Designing a minibinder for CheW

The target is the bacterial purine-binding chemotaxis protein CheW.

Target sequence: MTVPRIEAEDRDLVLFRSGDLLCGIDVARVQEINRNLDITVVHRAPDYVRGVLNLRGQLLTVIDLRRKLGMESVSIDSNMRVVVVRRDGVEVGLLVDQIVDIITADSLNTEPPPANVAGVGGIFFSAVYKMETALAAVLDLDRVLEK

Starting binder: SLETIEKLLEKIREFYEEEYDDVELEIEEDDDEIIATVYLDDDDDDREVVEIKRKNGIALAYFPDGSILIVV

Predicted complex (target, then binder):
Amino acid sequence: MTVPRIEAEDRDLVLFRSGDLLCGIDVARVQEINRNLDITVVHRAPDYVRGVLNLRGQLLTVIDLRRKLGMESVSIDSNMRVVVVRRDGVEVGLLVDQIVDIITADSLNTEPPPANVAGVGGIFFSAVYKMETALAAVLDLDRVLEK
Amino acid sequence: SLETIEKLLEKIREFYEEEYDDVELEIEEDDDEIIATVYLDDDDDDREVVEIKRKNGIALAYFPDGSILIVV
Repeated sequence: MTVPRIEAEDRDLVLFRSGDLLCGIDVARVQEINRNLDITVVHRAPDYVRGVLNLRGQLLTVIDLRRKLGMESVSIDSNMRVVVVRRDGVEVGLLVDQIVDIITADSLNTEPPPANVAGVGGIFFSAVYKMETALAAVLDLDRVLEK
Repeated sequence: SLETIEKLLEKIREFYEEEYDDVELEIEEDDDEIIATVYLDDDDDDREVVEIKRKNGIALAYFPDGSILIVV
């Protein structure tokens, strides 16, 4: 191998919706996807914090992804899920509208994000994955979880 | 890998042990699919079926309640 390269590897993505936007997260960053939507509102938290969830005895902060991406928050419905991710040893939940699929995204159809993705600033994404019928915006979790 | 599946099975056991005292797993493997039948508290009618899928060193467990556990 003349040049060791890692950046062009295929990777698995969890695909989900936030509003009309199809998003993806690298499966390696996801701890679990949970159906428990019994989220308790936390007063005086930032508006992008949906609340806290007691998940098997551990308290999980739940981020409202819609609000983080600049969309209007909506009422909880049964299609929603909490995507649990880890950052800096701390677990955080992302409230998403619907899980779509778990797929393998090949590197040949992966591109840098444009400056704007469906009205959302491109800074929230690390890539765009081109699918036959849709585009998936891959989240930059460090940006999404930033205060 | 076999280590990844073993780790996922441990997580499945832990998932149910928070609520149930006796958790027994029965594993059935067919090609790329693994079915874990979970027997809870020695009640033949109190069982759960967890579907396990493998790909590229990743193991996914799909729970009846719609939860998914992931092991990389």

All structures and binding outcomes here are predictions, with no affinity measurements behind them.

1. Problem: The binder's D65 hydrogen-bonds through its backbone to target R35, S67 grazes target I33, N34 and R35, and V72 grazes target V27 and A28. What does D65Y+S67Y+V72I do? Solution: It is predicted to bind worse than the start, which remains the running best. No reliable binding mode emerges, perhaps because the tyrosines crowd the region near R35.

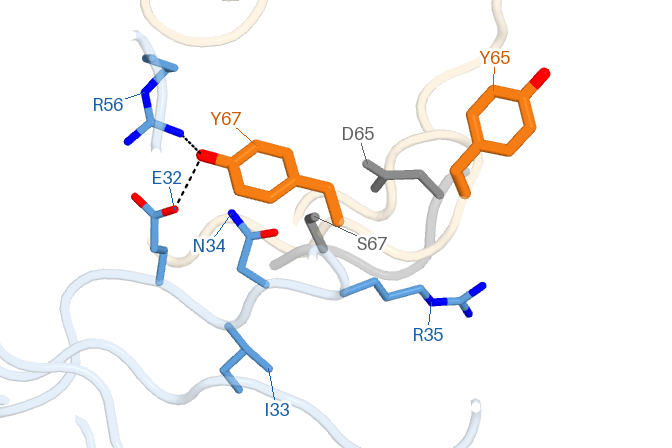
S67Y and D65Y near target I33, N34 and R35, with old side chains gray, new ones orange and target residues blue. Only one of the repeated predictions is pictured each time, with dashes for its possible hydrogen bonds; the text goes by what most predictions agree on, which may be fewer bonds.

2. Problem: Binder E18, in the first helix, rests against target R56, while Y62 brushes target I102. How does E18K+Y62L+S67E fare? Solution: This is a poorer predicted binder, with an uncertain position on the target. Lysine may be repelled by R56, though the mutations cannot be judged separately.

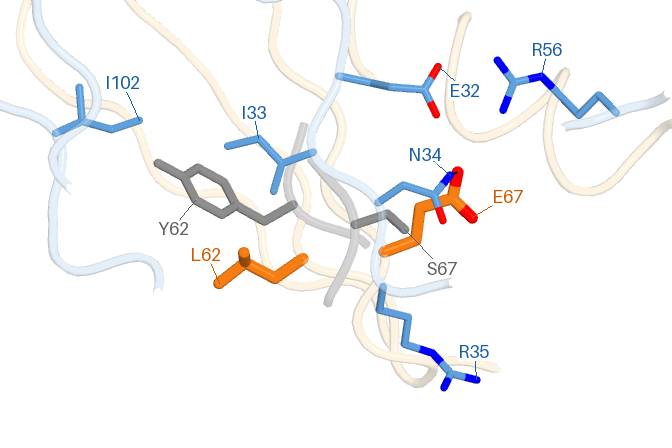
S67E and Y62L with target I33, N34, R35 and I102.

3. Problem: Binder K55, in strand 3, hydrogen-bonds to the backbone of target I102, and G66 lightly touches target R35 and R81. What follows from K55Y+G66Y? Solution: Predicted binding is worse, and the complex is poorly defined. Rigid rings may not fit where a flexible lysine and a tiny glycine sat.

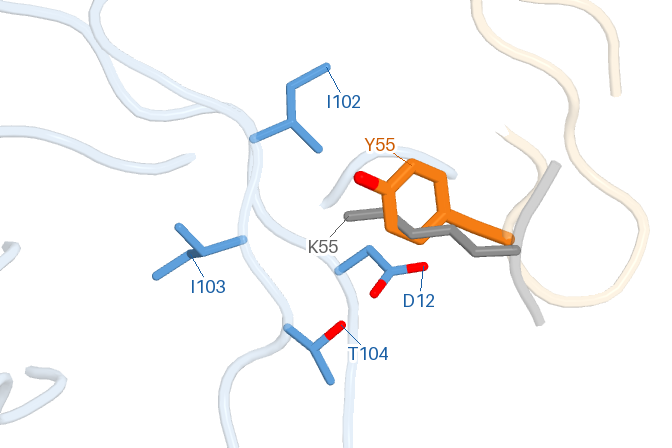
K55Y beside target D12, I102, I103 and T104.

4. Problem: Binder L60 leans on target I102, and I68, in strand 5, both pairs backbones with target I33 and packs against it. What about E18S+L60Y+I68M? Solution: The design is predicted to bind worse and finds no convincing placement. Methionine favors strands less than isoleucine does, which could weaken the pairing.

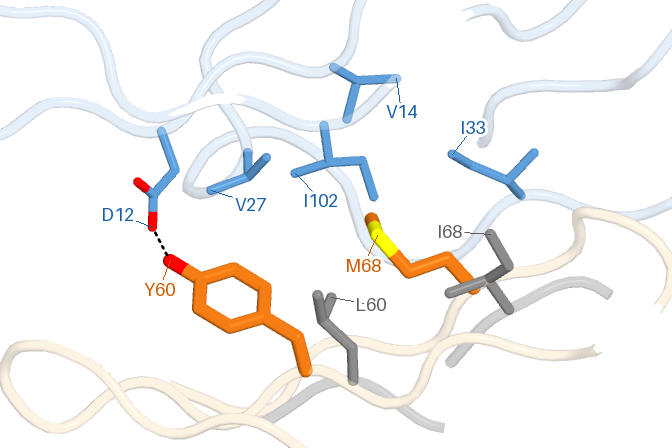
I68M and L60Y near target V27, I33 and I102.

5. Problem: E18Q+K55W+I68W alters the binder residues facing target R56, I102 and I33, respectively. How does it compare? Solution: It is a poorer predicted binder, without a dependable docked structure. The tryptophans may be too bulky to let the strands meet.

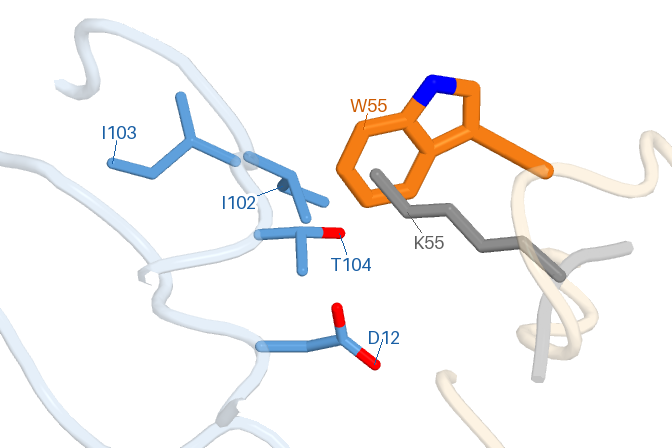
K55W beside target D12, I102, I103 and T104.

6. Problem: Y62F+I68S removes a hydroxyl from the binder's ring near target I102 and shrinks its side chain against target I33. What happens? Solution: Binding is predicted to be worse, and the binder's placement is doubtful. Serine keeps the backbone groups needed for pairing, so lost hydrophobic contact or weaker strand preference is a plausible cause.

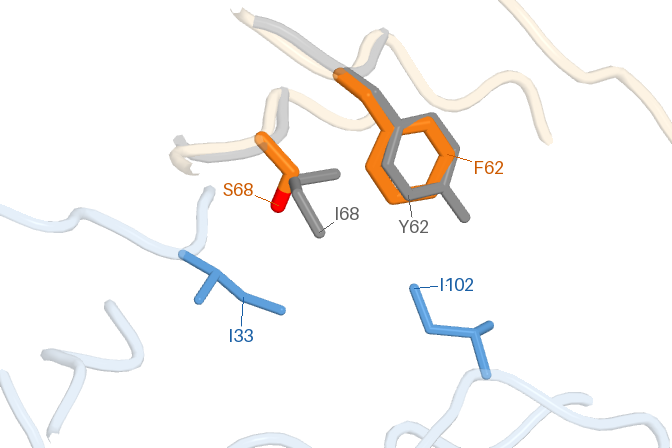
I68S and Y62F near target I33 and I102, with the variant laid onto the earlier design's pose.

7. Problem: Binder I70 nestles against target V27 and V30, between I68 on target I33 and the terminal V72. What does I68N+I70Y+V72M bring? Solution: Another poorer predicted binder results, with no trustworthy arrangement. Replacing both isoleucines probably disturbs the strand's hydrophobic face.

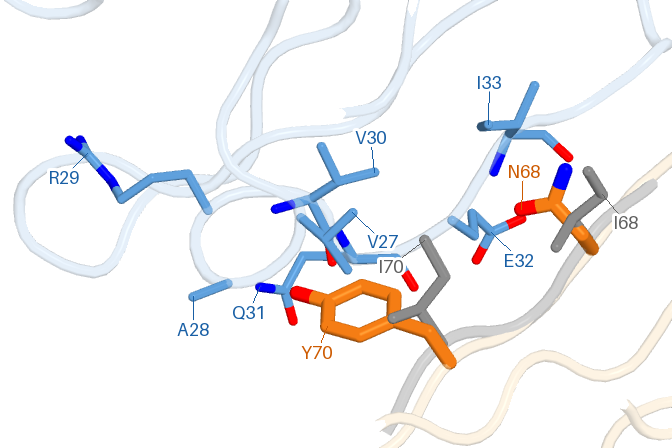
I70Y and I68N along target V27 to I33, with the variant laid onto the earlier design's pose.

8. Problem: Binder L69 lies against target E32, between G66 near target R35 and I70 on target V27 and V30. How does G66A+L69F+I70L do? Solution: It is predicted to bind worse, so the start is still the running best. The complex is too uncertain to explain the loss, but preserving hydrophobic character is not enough here.

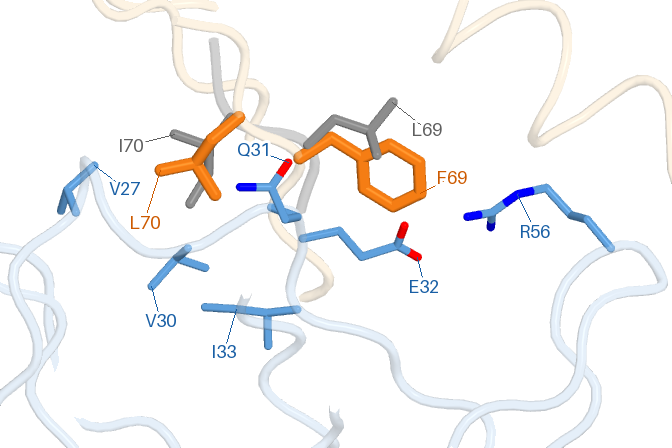
L69F and I70L near target V27, V30, Q31 and E32.

9. Problem: Binder K55 bonds to the backbone of target I102, and its loop neighbor N56 skims target D12 and T104. What is the effect of K55M+N56G? Solution: Predicted binding is about the same, and the design is not kept. M55 packs against target D12, I102 and I103, G56 makes no lasting contact, and binder I70 gains backbone pairing with target Q31. These gains may simply offset the lost lysine bond.

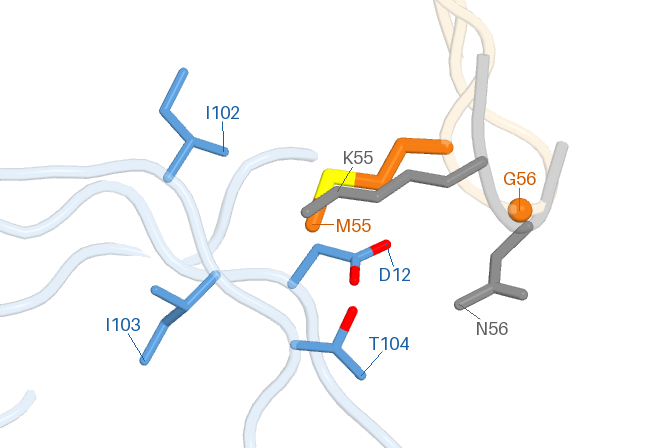
K55M and N56G beside target D12, I102, I103 and T104.

10. Problem: Binder E18 meets target R56, I68 meets target I33, and V72 just reaches target V27 and A28. Where does E18R+I68M+V72F land? Solution: It is a poorer predicted binder that settles nowhere convincingly. Arginine facing arginine could contribute, as could replacing I68 or enlarging the terminal residue.

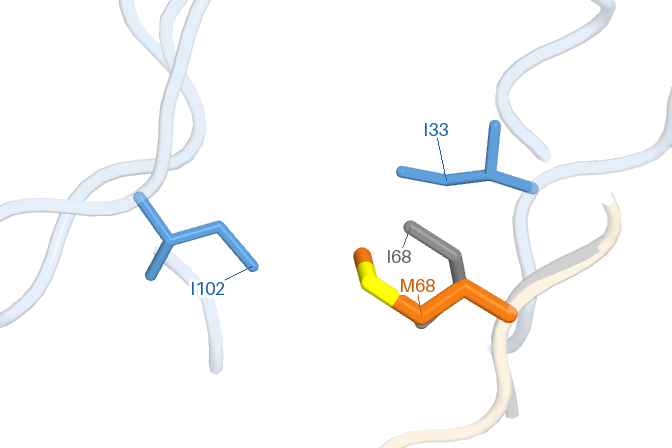
I68M near target I33 and I102.

11. Problem: Binder I58, in strand 4, sits against target D12 and V27. How does E18A+K55M+I58N, which also changes the contacts with target R56 and I102, perform? Solution: It is predicted to bind better and becomes the running best. A18 still touches R56, M55 covers target D12 and I102 to T104, and binder I70 pairs with target Q31. N58 keeps the V27 contact and hydrogen-bonds to D12, whose carboxylate likely prefers an amide to a hydrocarbon. K55M brought no net gain in design 9, so N58 or A18 may make the difference.

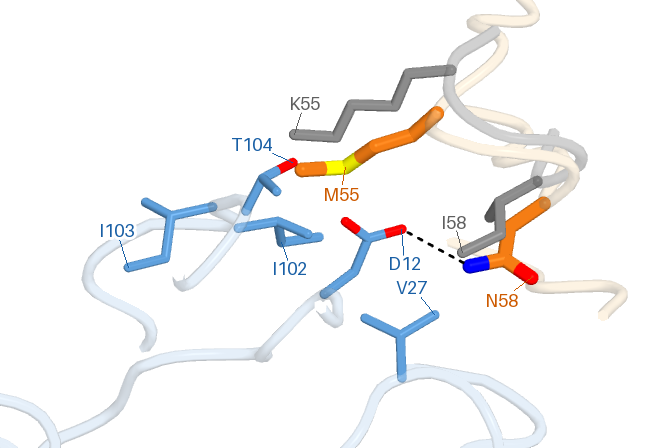
K55M and I58N with target D12, V27, I102, I103 and T104.

12. Problem: In the running best, binder E33 has no stable target contact, S67 grazes target I33 to R35, and V72 rests on target A28. What does E33K+S67N+V72N do? Solution: This far better predicted binder takes over as the running best. N67 packs against target N34 and hydrogen-bonds to the backbone of target R35. N72 keeps the A28 contact and bonds to target Q31 and the backbones of V27 and V30. Binder K33 stays uninvolved, and M55 slips off target T104. The compact amides probably help by satisfying exposed polar groups, though neither is tested alone.

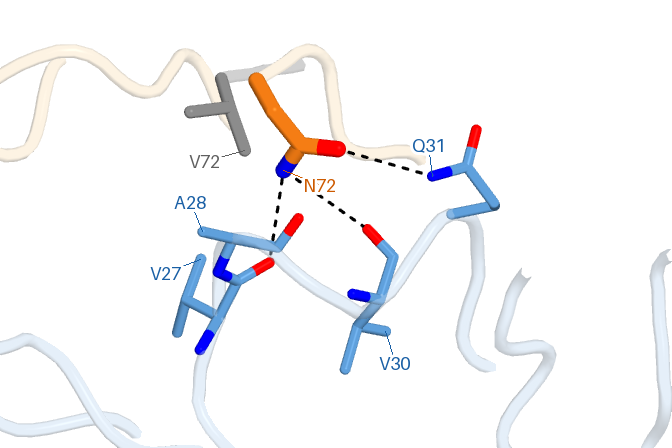
V72N among target V27, A28, V30 and Q31.

13. Problem: Binder I68 and I70 pair backbones with target I33 and Q31, while their side chains meet target I33, V27 and V30. What comes of I68F+I70V? Solution: The design is predicted to bind far worse and is dropped. No credible complex remains, suggesting that side-chain shape matters here as well as hydrophobicity.

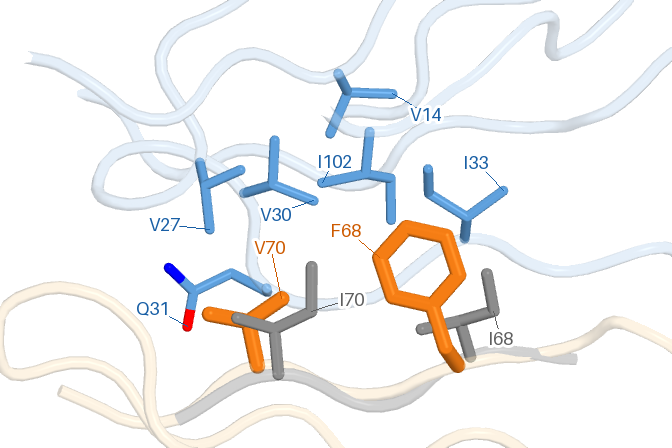
I68F and I70V near target V27, V30, Q31 and I33.

14. Problem: Binder L60 contacts target I102, and I70 contacts target V27, V30 and Q31. How does L60F+I70L compare? Solution: It is a far poorer predicted binder and is set aside. F60 reaches V27 as well as I102, while L70 keeps the Q31 pairing but shifts from V27 toward target Q31 and E32. Binder N56 and N67 gain hydrogen bonds to target T104 and N34, but N72 loses its bond to Q31. The repacking may unsettle the binder's terminus, although the contacts hardly explain so large a drop.

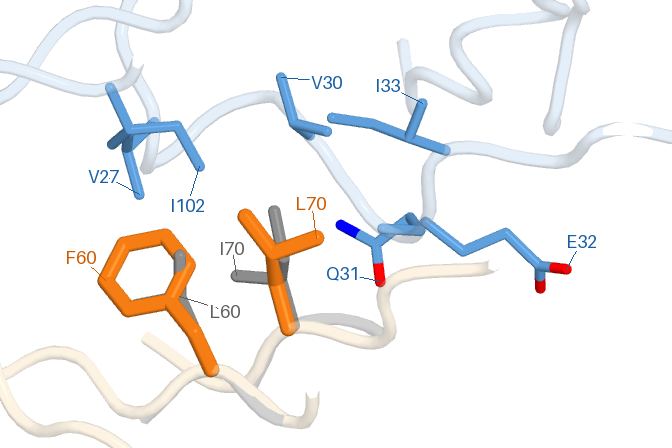
I70L and L60F near target V27, V30, Q31, E32 and I102.

15. Problem: Binder K11 hydrogen-bonds to the backbone of target Q31, A18 touches target R56, and L60 lies on target I102. What results from K11R+A18M+L60N? Solution: Predicted binding is far worse, leaving design 12 as the running best. R11 keeps its bond and adds a salt bridge to target E32, and M18 still meets R56. However, N60 scarcely reaches I102, binder N58 loses its bond to target D12, and N72 loses those to target V30 and Q31. Giving up leucine's hydrophobic support may loosen this region.

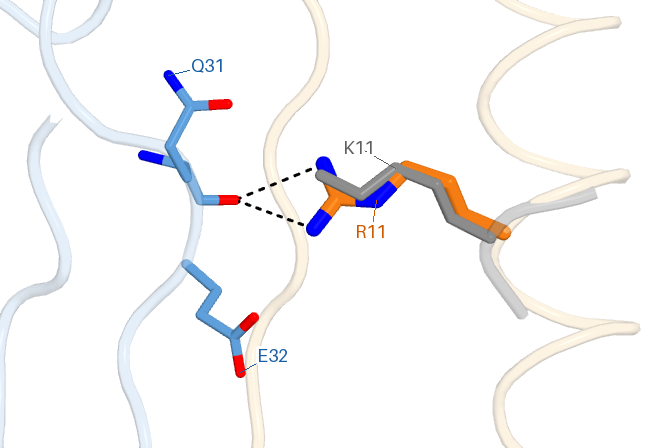
K11R beside target Q31 and E32.

16. Problem: Neither the binder's loop residue D42 nor F63 in strand 4 has a steady target contact. What does D42E+F63L do? Solution: It is predicted to bind better and becomes the running best. Neither new residue contacts the target steadily either, so the interface offers no direct explanation. An effect on the binder's own fold is possible.

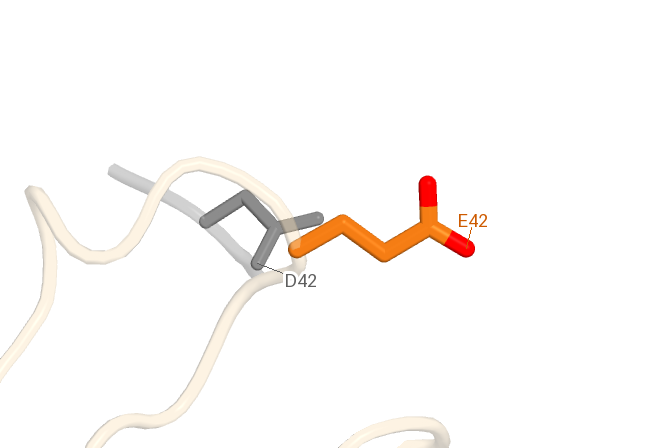
D42E, with no target residue close enough to be drawn.

The overall best is design 16, a far better predicted binder than the start, with a confidently modelled interface. It carries E18A+E33K+D42E+K55M+I58N+F63L+S67N+V72N.

Final binder: SLETIEKLLEKIREFYEAEYDDVELEIEEDDDKIIATVYLDEDDDDREVVEIKRMNGNALAYLPDGNILIVN

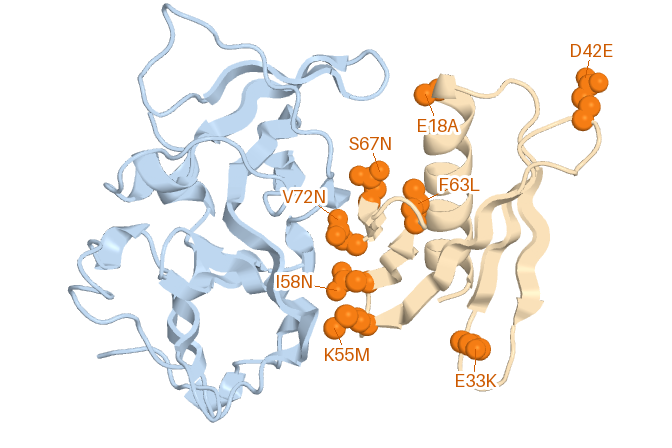
The final complex, with the target pale blue, the binder pale orange and side chains that differ from the start as orange spheres.

The predictions favor a binder strand that pairs with target Q31 and I33, using isoleucines at binder positions 68 and 70 to cover target I33 and V30, with L69 against target E32. Asparagines at 67 and 72 flank this stretch, bonding to the target backbone at R35, V27 and V30. Target D12 suits hydrogen-bond donors, here binder N56 and N58, while target I102 suits nonaromatic hydrophobic side chains, here M55 and L60. From the helix, binder K11 bonds to the Q31 backbone, and F15 and the small A18 rest against target R56.

The predictions disfavor replacing binder L60, I68 or I70, placing aromatic rings at 55 or 67, enlarging the hydrophobic side chain at 72, and putting positive charge at 18. Each warning comes from combined mutations, so it describes a pattern rather than an isolated effect.